Interviewer: A phenylalanine on a short helix marks this site on the flagellar protein FlbD, with a strand and a longer helix nearby.

The target sequence is: MLPAHFIALMITLTHFNNRSFLLNPFLIEQVESLPDTTITLTNGKKLIVKESPEEVGRIMTAFLNKITLISGLAAEEGVHRCSKAEQ

The starting minibinder, 92 residues long, is: DIVVIRFDQARIRLTIYRRRPDGSRSYRRIDKAADPRAAHRNHLREEQGFLRALQRARRAATPSSRYSAEQLDNLIDLTRAFIAILRRLLAQ

A model of the two together, with the target as the first chain:
């Protein structure tokens, strides 16, 4: 059974076209307003999202708190229904 | 206000830059790990174990499995990408 905490290593963001997508915050290098919120990934790719930079910052902070807690814990129960890693 | 957030993966550090309407600038730094290299080592160990579990589940997958082959392939790819990031950070 897959550990559920590893699926929680994704955040959900809203693309400019109102579709949700999953992203691993460790891929994020920068977030800024231009004037829409633009996320620059470590590979240089840019994503435009509806969340404000402040909201993305809160989401990233919550993610970092969560992974620090998870890395201090042993493996746990299996993976629940996977969040969609889709377009 | 104009807000820019930068994430330093090596330090597990967020820096939030702010430019106020009066033109003044400030930043706020949030460090989430006292020992980032130890955190990355722990994360790498966990992710490698998770990758092995995903690969076992993928080999055993059937149409009635809780996770589809496509979902498992996506999770494997994401886990490998994260492992690559962690290895790069630890090699520095």
């Amino acid at each position: 059974m897959l550990p559920a905490h590893f699926i929680a290593l994704m955040i959900t963001l809203t693309h400019f076209n109102n579709r949700s997508f999953l992203l691993n915050p460790f891929l994020i290098e920068q977030v800024e307003s231009l004037p829409d919120t633009t996320i620059t990934l470590t590979n240089g790719k840019k994503l435009i999202v509806k969340e404000s930079p402040e909201e993305v910052g809160r989401i990233m902070t919550a993610f970092l708190n969560k992974i620090t807690l998870i890395s201090g814990l042993a493996a746990e129960e299996g993976v629940h229904r996977c969040s969609k890693a889709e377009q | 206000d104009i807000v820019v957030i930068r994430f330093d993966q090596a330090r597990i550090r967020l820096t939030i830059y702010r430019r106020r309407p009066d033109g003044s600038r400030s930043y706020r730094r949030i460090d989430k790990a006292a020992d980032p290299r130890a955190a990355h080592r722990n994360h790498l160990r966990e992710e490698q174990g998770f990758l092995r579990a995903l690969q076992r589940a993928r080999r055993a997958a059937t149409p009635s499995s809780r996770y589809s082959a496509e979902q498992l392939d996506n999770l494997i790819d994401l886990t490998r990408a994260f492992i690559a990031i962690l290895r790069r950070l630890l090699a520095q």

How do they meet?

Designer: That residue is target Phe26, and binder Phe7, Gln9, His40 and Phe82 gather around it. The binder's first strand pairs with the backbone of target Glu29 and Val31. Every structure here is modeled, and every binding outcome is predicted from such a model rather than measured. Each variant is compared with the reference, the best design so far.

Interviewer: Consider R6N, F50V and R66L together. Do they raise, lower or preserve binding?

Designer: They lower predicted binding sharply. In the reference, binder Arg6 hydrogen-bonds to target Gln30, Phe50 on the binder's first helix covers target Leu2, Pro3 and Phe6, and binder Arg66 grazes target Met1. Shorter side chains may lose that reach, but the variant cannot be placed reliably, and no single change can be blamed.

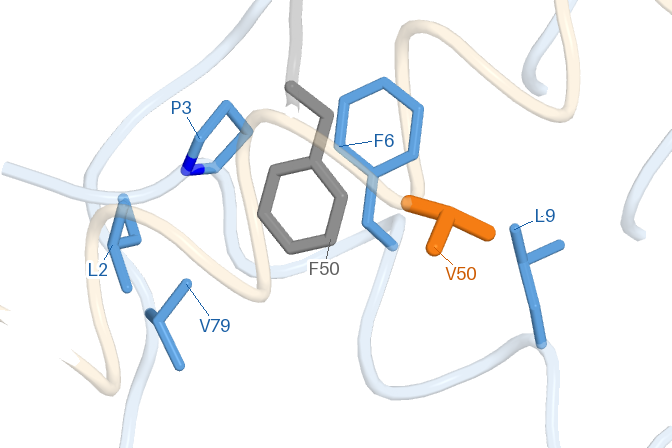
F50V laid onto the reference pose, with the old side chain gray, the new one orange, and target residues including Leu2, Pro3 and Phe6 blue. Throughout, dashed lines are the polar contacts of just the one model drawn; the text goes by what most predictions agree on, which may be fewer bonds.

Interviewer: Does the I5F, L14F, N42L variant bind more tightly or more loosely than the reference?

Designer: Far more loosely, by prediction, with no dependable pose. Binder strand residues Ile5 and Leu14 rest on target Val31 and on Met60 and Leu64, respectively, while binder Asn42 meets target Ser71. Two added rings may crowd the strand contacts.

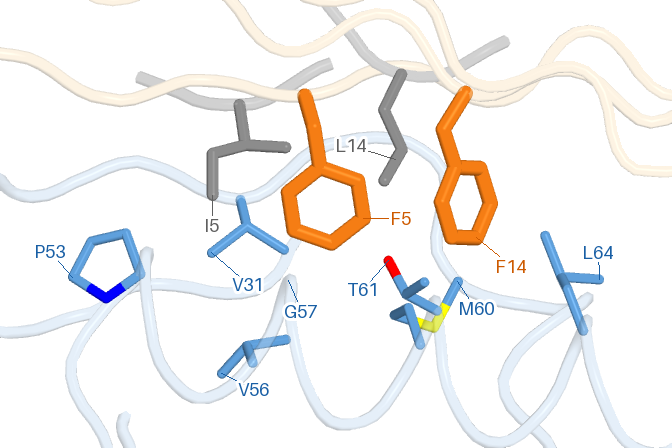
I5F and L14F near target Val31, Met60 and Leu64.

Interviewer: Briefly: I30H, R66L, Y67L and binding?

Designer: They impair it in the model. Binder positions 30 and 66 lose faint contacts with target Thr61 and Met1, while the new Leu67 still touches target Leu2. The binder shifts, bringing its Leu89 onto target Phe26 but losing a hydrogen bond to target Ile28 and a contact with target Phe6.

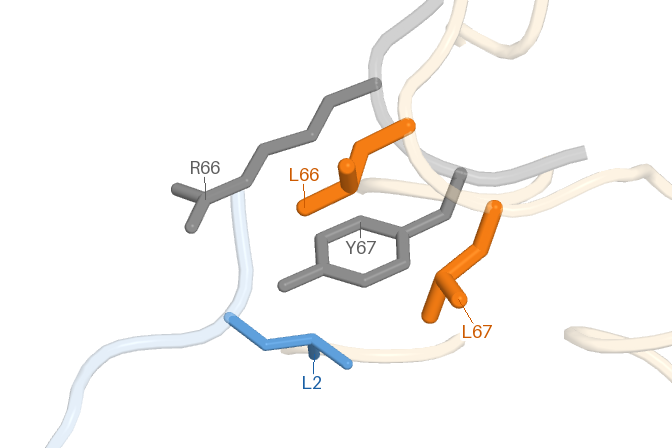
Y67L and R66L with target Leu2, the old binder laid onto the new pose.

Interviewer: Is the I12G, K32E, L75M variant a gain, a loss or neutral?

Designer: A large predicted loss, leaving the pose uncertain. In the reference, binder Lys32 lies against target Leu64 and hydrogen-bonds to Asn65, whereas binder Ile12 and Leu75 make little or no contact. Glycine may loosen the binder's second strand, or glutamate may suit the target helix poorly.

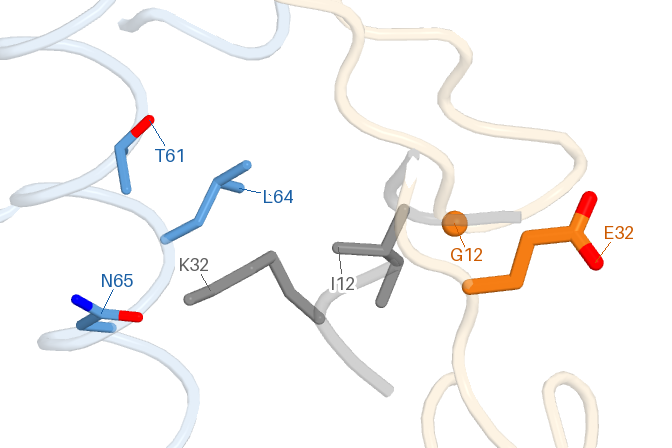
K32E and I12G laid onto the reference pose, by target Thr61, Leu64 and Asn65.

Interviewer: Tighter or looser after I5Q alone?

Designer: Much looser, the model predicts, and no trustworthy pose emerges. Binder Ile5 meets target Val31 through both packing and a backbone hydrogen bond. Glutamine has the same backbone groups, so the branched, nonpolar side chain is probably what supports this pairing.

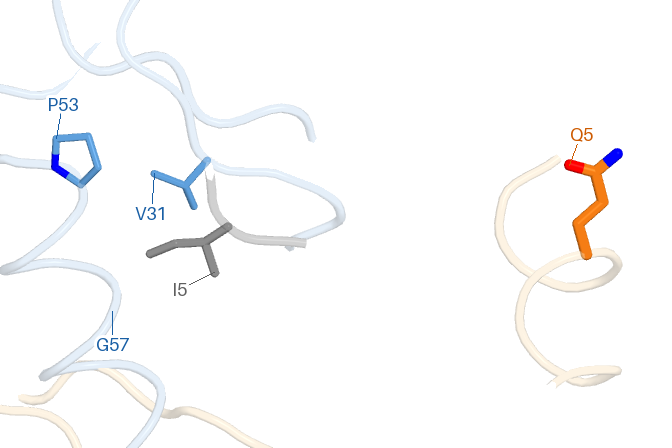
I5Q laid onto the reference pose, by target Val31, Pro53 and Gly57.

Interviewer: Any binding penalty from F7I, H40E and L75Y?

Designer: Yes, a heavy predicted one, with no settled pose. Binder Phe7 bridges target Phe26, Met60 and Leu64, and binder His40 also leans on Phe26. Removing both rings plausibly weakens this cluster, although Leu75, off the interface on the binder's second helix, changes too. The start remains the reference.

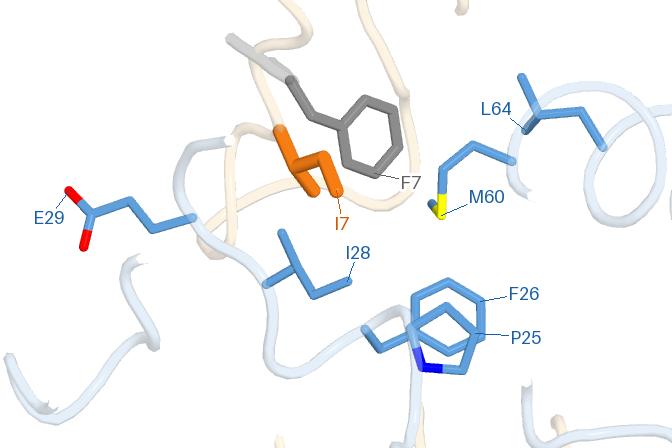
F7I among target Phe26, Glu29, Met60 and Leu64.

Interviewer: Consider K32F. Does it raise, lower or preserve binding?

Designer: It raises predicted binding and becomes the reference. This binder loop residue gives up its hydrogen bond to target Asn65 but now spans Thr61, Leu64 and Asn65, suggesting that a broad nonpolar face suits that helix. The pose also moves: binder Ile2 engages target Pro53 and Glu54, and binder Arg18 loses its salt bridge to Glu54.

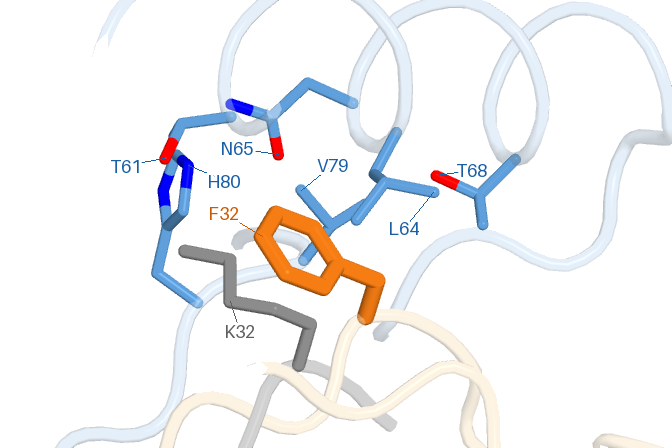
K32F beside target Thr61, Leu64, Asn65 and Thr68.

Interviewer: Does the V4R variant bind more tightly or more loosely?

Designer: Neither; it is expected to bind about as well. Val4, on the binder's first strand, lies across target Gln30 and Glu32. Arginine trades that packing for a salt bridge to Glu32, apparently an even exchange. Valine stays.

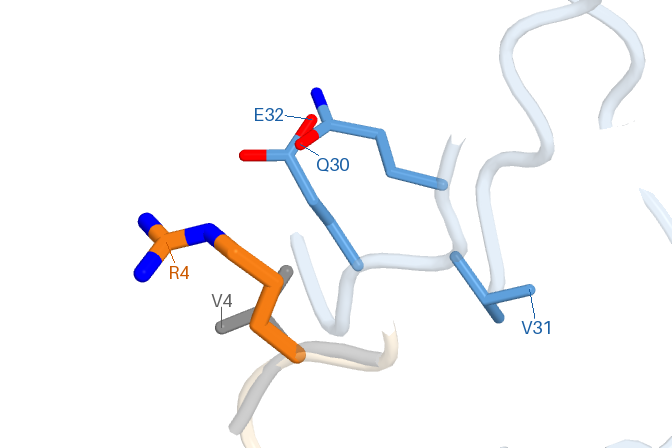
V4R opposite target Gln30, Val31 and Glu32.

Interviewer: Briefly: Q9A, F50E, L54R and binding?

Designer: They improve it in the prediction, and all three carry forward. Binder position 9 loses its hydrogen bond to the backbone of target Phe26. Binder Glu50 keeps target His5 but drops Pro3 and Phe6, and binder Arg54 merely brushes His5, where leucine meets target Leu2. These thinner contacts do not explain the gain, and no one change can take the credit.

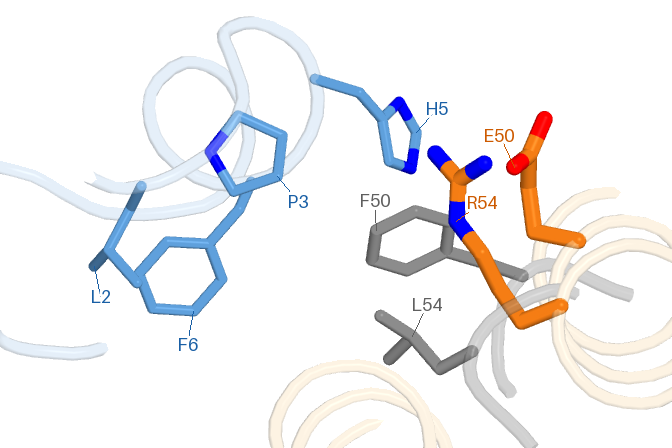
F50E and L54R near target Leu2, Pro3, His5 and Phe6.

Interviewer: Label R20K, F32Y and A33S together: gain, loss or neutral?

Designer: Neutral as modeled, so none is kept. Binder Tyr32 still covers target Leu64 and Asn65, though contacts with target Thr61, Thr68 and Ala75 disappear. Binder positions 20 and 33 are marginal either way. Either aromatic ring seems acceptable.

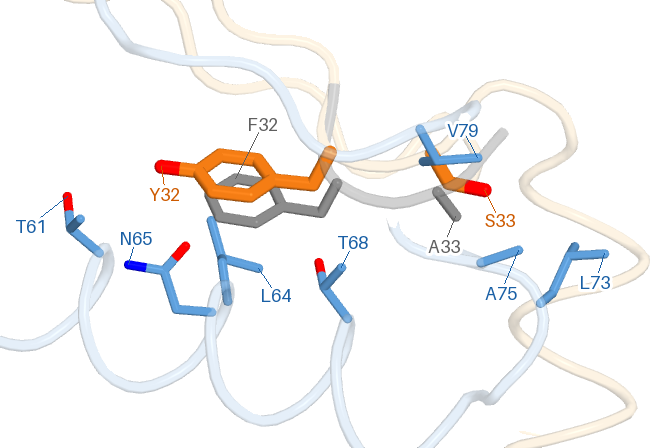
F32Y and A33S near target Leu64, Asn65, Thr68 and Leu73.

Interviewer: Tighter or looser after S26W?

Designer: Neither, really, by prediction. Ser26, on the binder's third strand, has no lasting target contact. Tryptophan reaches Lys84 near the end of the target chain, perhaps too peripheral to matter. Serine stays.

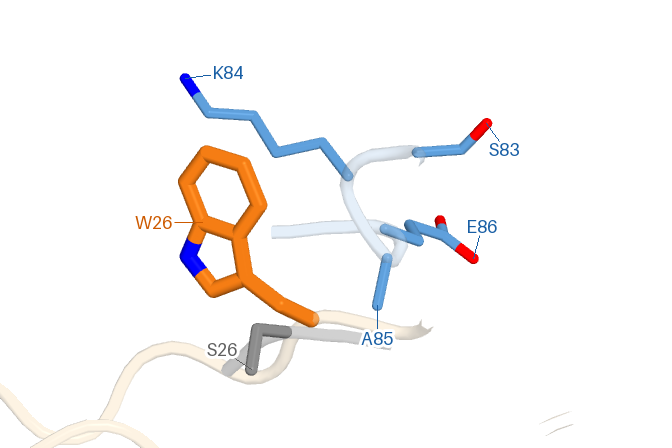
S26W beside target Ser83, Lys84, Ala85 and Glu86.

Interviewer: Any binding penalty from E47W?

Designer: None predicted, and no bonus either. Glu47, on the binder's first helix, touches target Leu9. Tryptophan adds target Phe6, but binder Glu50 leaves target His5, which may offset it. The reference stands.

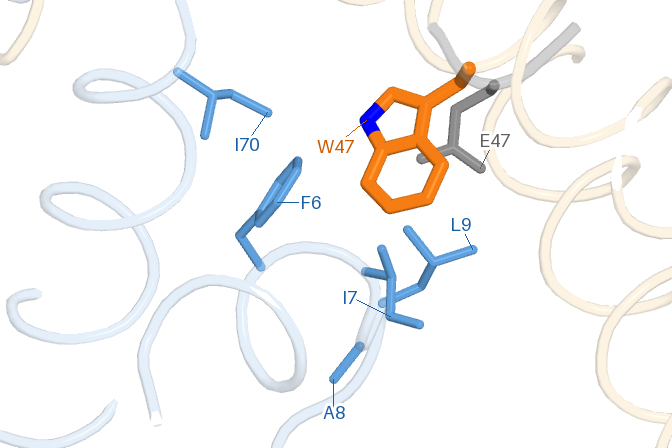
E47W near target Phe6 and Leu9.

Interviewer: Consider L78Q. Does it raise, lower or preserve binding?

Designer: It raises computed binding and joins the reference. Leu78, on the binder's second helix, touches target Phe6. In a shifted pose, glutamine instead hydrogen-bonds to the backbone of target Leu22 and Asn24 and nestles against Leu23 and Leu27. Its amide probably helps by satisfying backbone groups that leucine cannot. Binder Leu75 and Ala81 also gain contacts, and binder Ile12 arrives at target Phe26 as binder His40 departs.

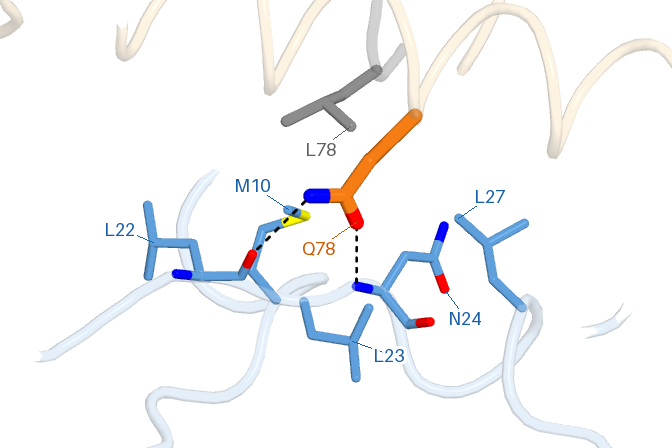
L78Q with target Leu22, Leu23, Asn24 and Leu27, the old binder laid onto the new pose.

Interviewer: Does the E50F variant bind more tightly or more loosely than the reference?

Designer: Neither; modeled binding is about equal. Restoring binder Phe50 swaps a contact with target Phe6 for one with His5, while binder Arg54 picks up Phe6. Glutamate stays, though its charge appears unnecessary here.

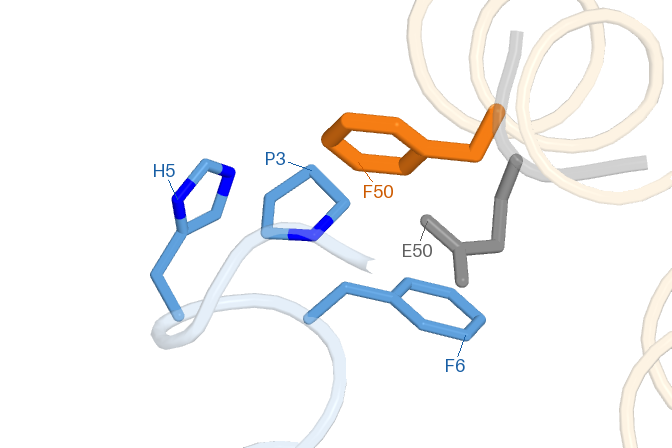
E50F near target Pro3, His5 and Phe6.

Interviewer: Briefly: R25S, Y27A, E46A and binding?

Designer: No appreciable effect is predicted, and the reference holds. Positions 25 and 27 on the binder's third strand lack persistent target contacts before and after, and binder position 46 loses only a glancing touch on target Met1. There seems to be little to lose.

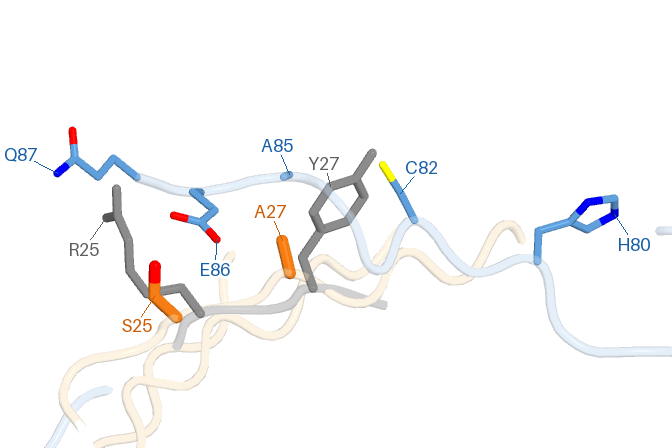
Y27A and R25S with target His80, Cys82 and Glu86.

Interviewer: Is A9Q a gain, a loss or neutral?

Designer: Neutral in the prediction. Binder Ala9 only skims target Phe26, whereas glutamine lies against it and hydrogen-bonds to the backbone of target Phe26 and Ile28. Binder Arg18 also regains its salt bridge to target Glu54. The contacts do not explain why this brings no benefit. Alanine stays.

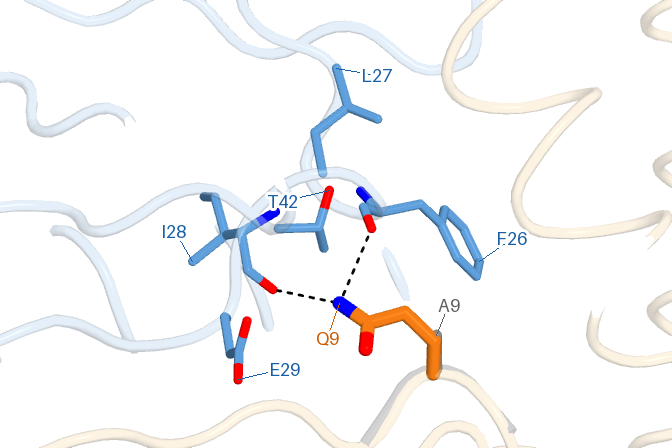
A9Q beside target Phe26, Leu27 and Ile28.

Interviewer: Tighter or looser after I2F?

Designer: Neither, as computed. Binder Ile2 sits on target Pro53 and Glu54, with a hydrogen bond from its backbone to the latter. Phenylalanine just grazes target Ser33, while binder Arg54 gains target Phe6. This strand end seems forgiving, and isoleucine stays.

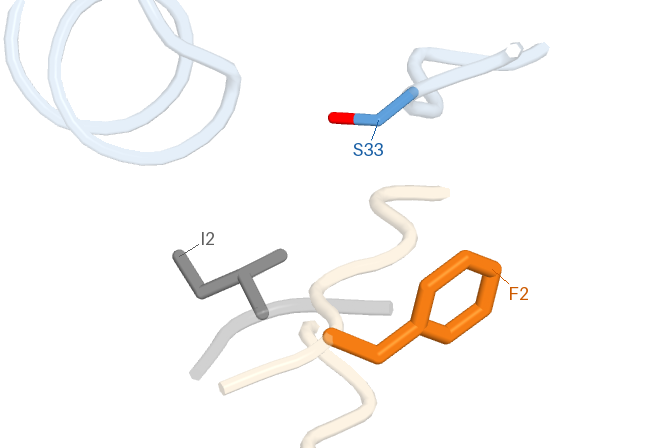
I2F with target Ser33, the old binder laid onto the new pose.

Interviewer: Which design ranks best overall?

Designer: The one carrying Q9A, K32F, F50E, L54R and L78Q, predicted to bind far better than the start, with a confidently modeled interface.

Its sequence is: DIVVIRFDAARIRLTIYRRRPDGSRSYRRIDFAADPRAAHRNHLREEQGELRARQRARRAATPSSRYSAEQLDNLIDQTRAFIAILRRLLAQ

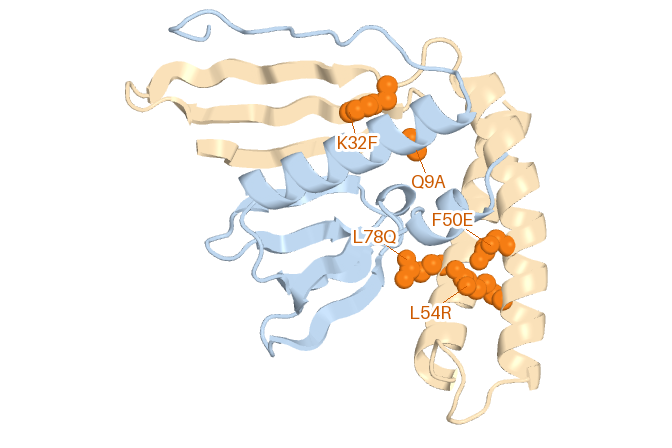
The final complex, with the target pale blue, the binder pale orange, and side chains that differ from the start as orange spheres.

Interviewer: What does this target want from a binder?

Designer: The predictions favor a strand paired with target Glu29 and Val31, with nonpolar isoleucine at binder position 5. Beside it, binder Phe7 and Leu14 cover target Met60 and Leu64, and binder Phe7, Ile12, His43 and Phe82 surround target Phe26. They also favor an aromatic ring at binder position 32 against the long target helix, and glutamine at 78 to reach the backbone of target Leu22 and Asn24. Binder positions 2, 4, 9, 26, 47 and 50 each tolerate an alternative, and extra contacts alone do not ensure better predicted binding.

The clearest thing to avoid is glutamine at binder position 5. Added bulk at 5 and 14, losing the ring at 7, glycine at 12 and glutamate at 32 also look risky, as does the R6N, F50V, R66L combination, though that evidence comes only from grouped changes.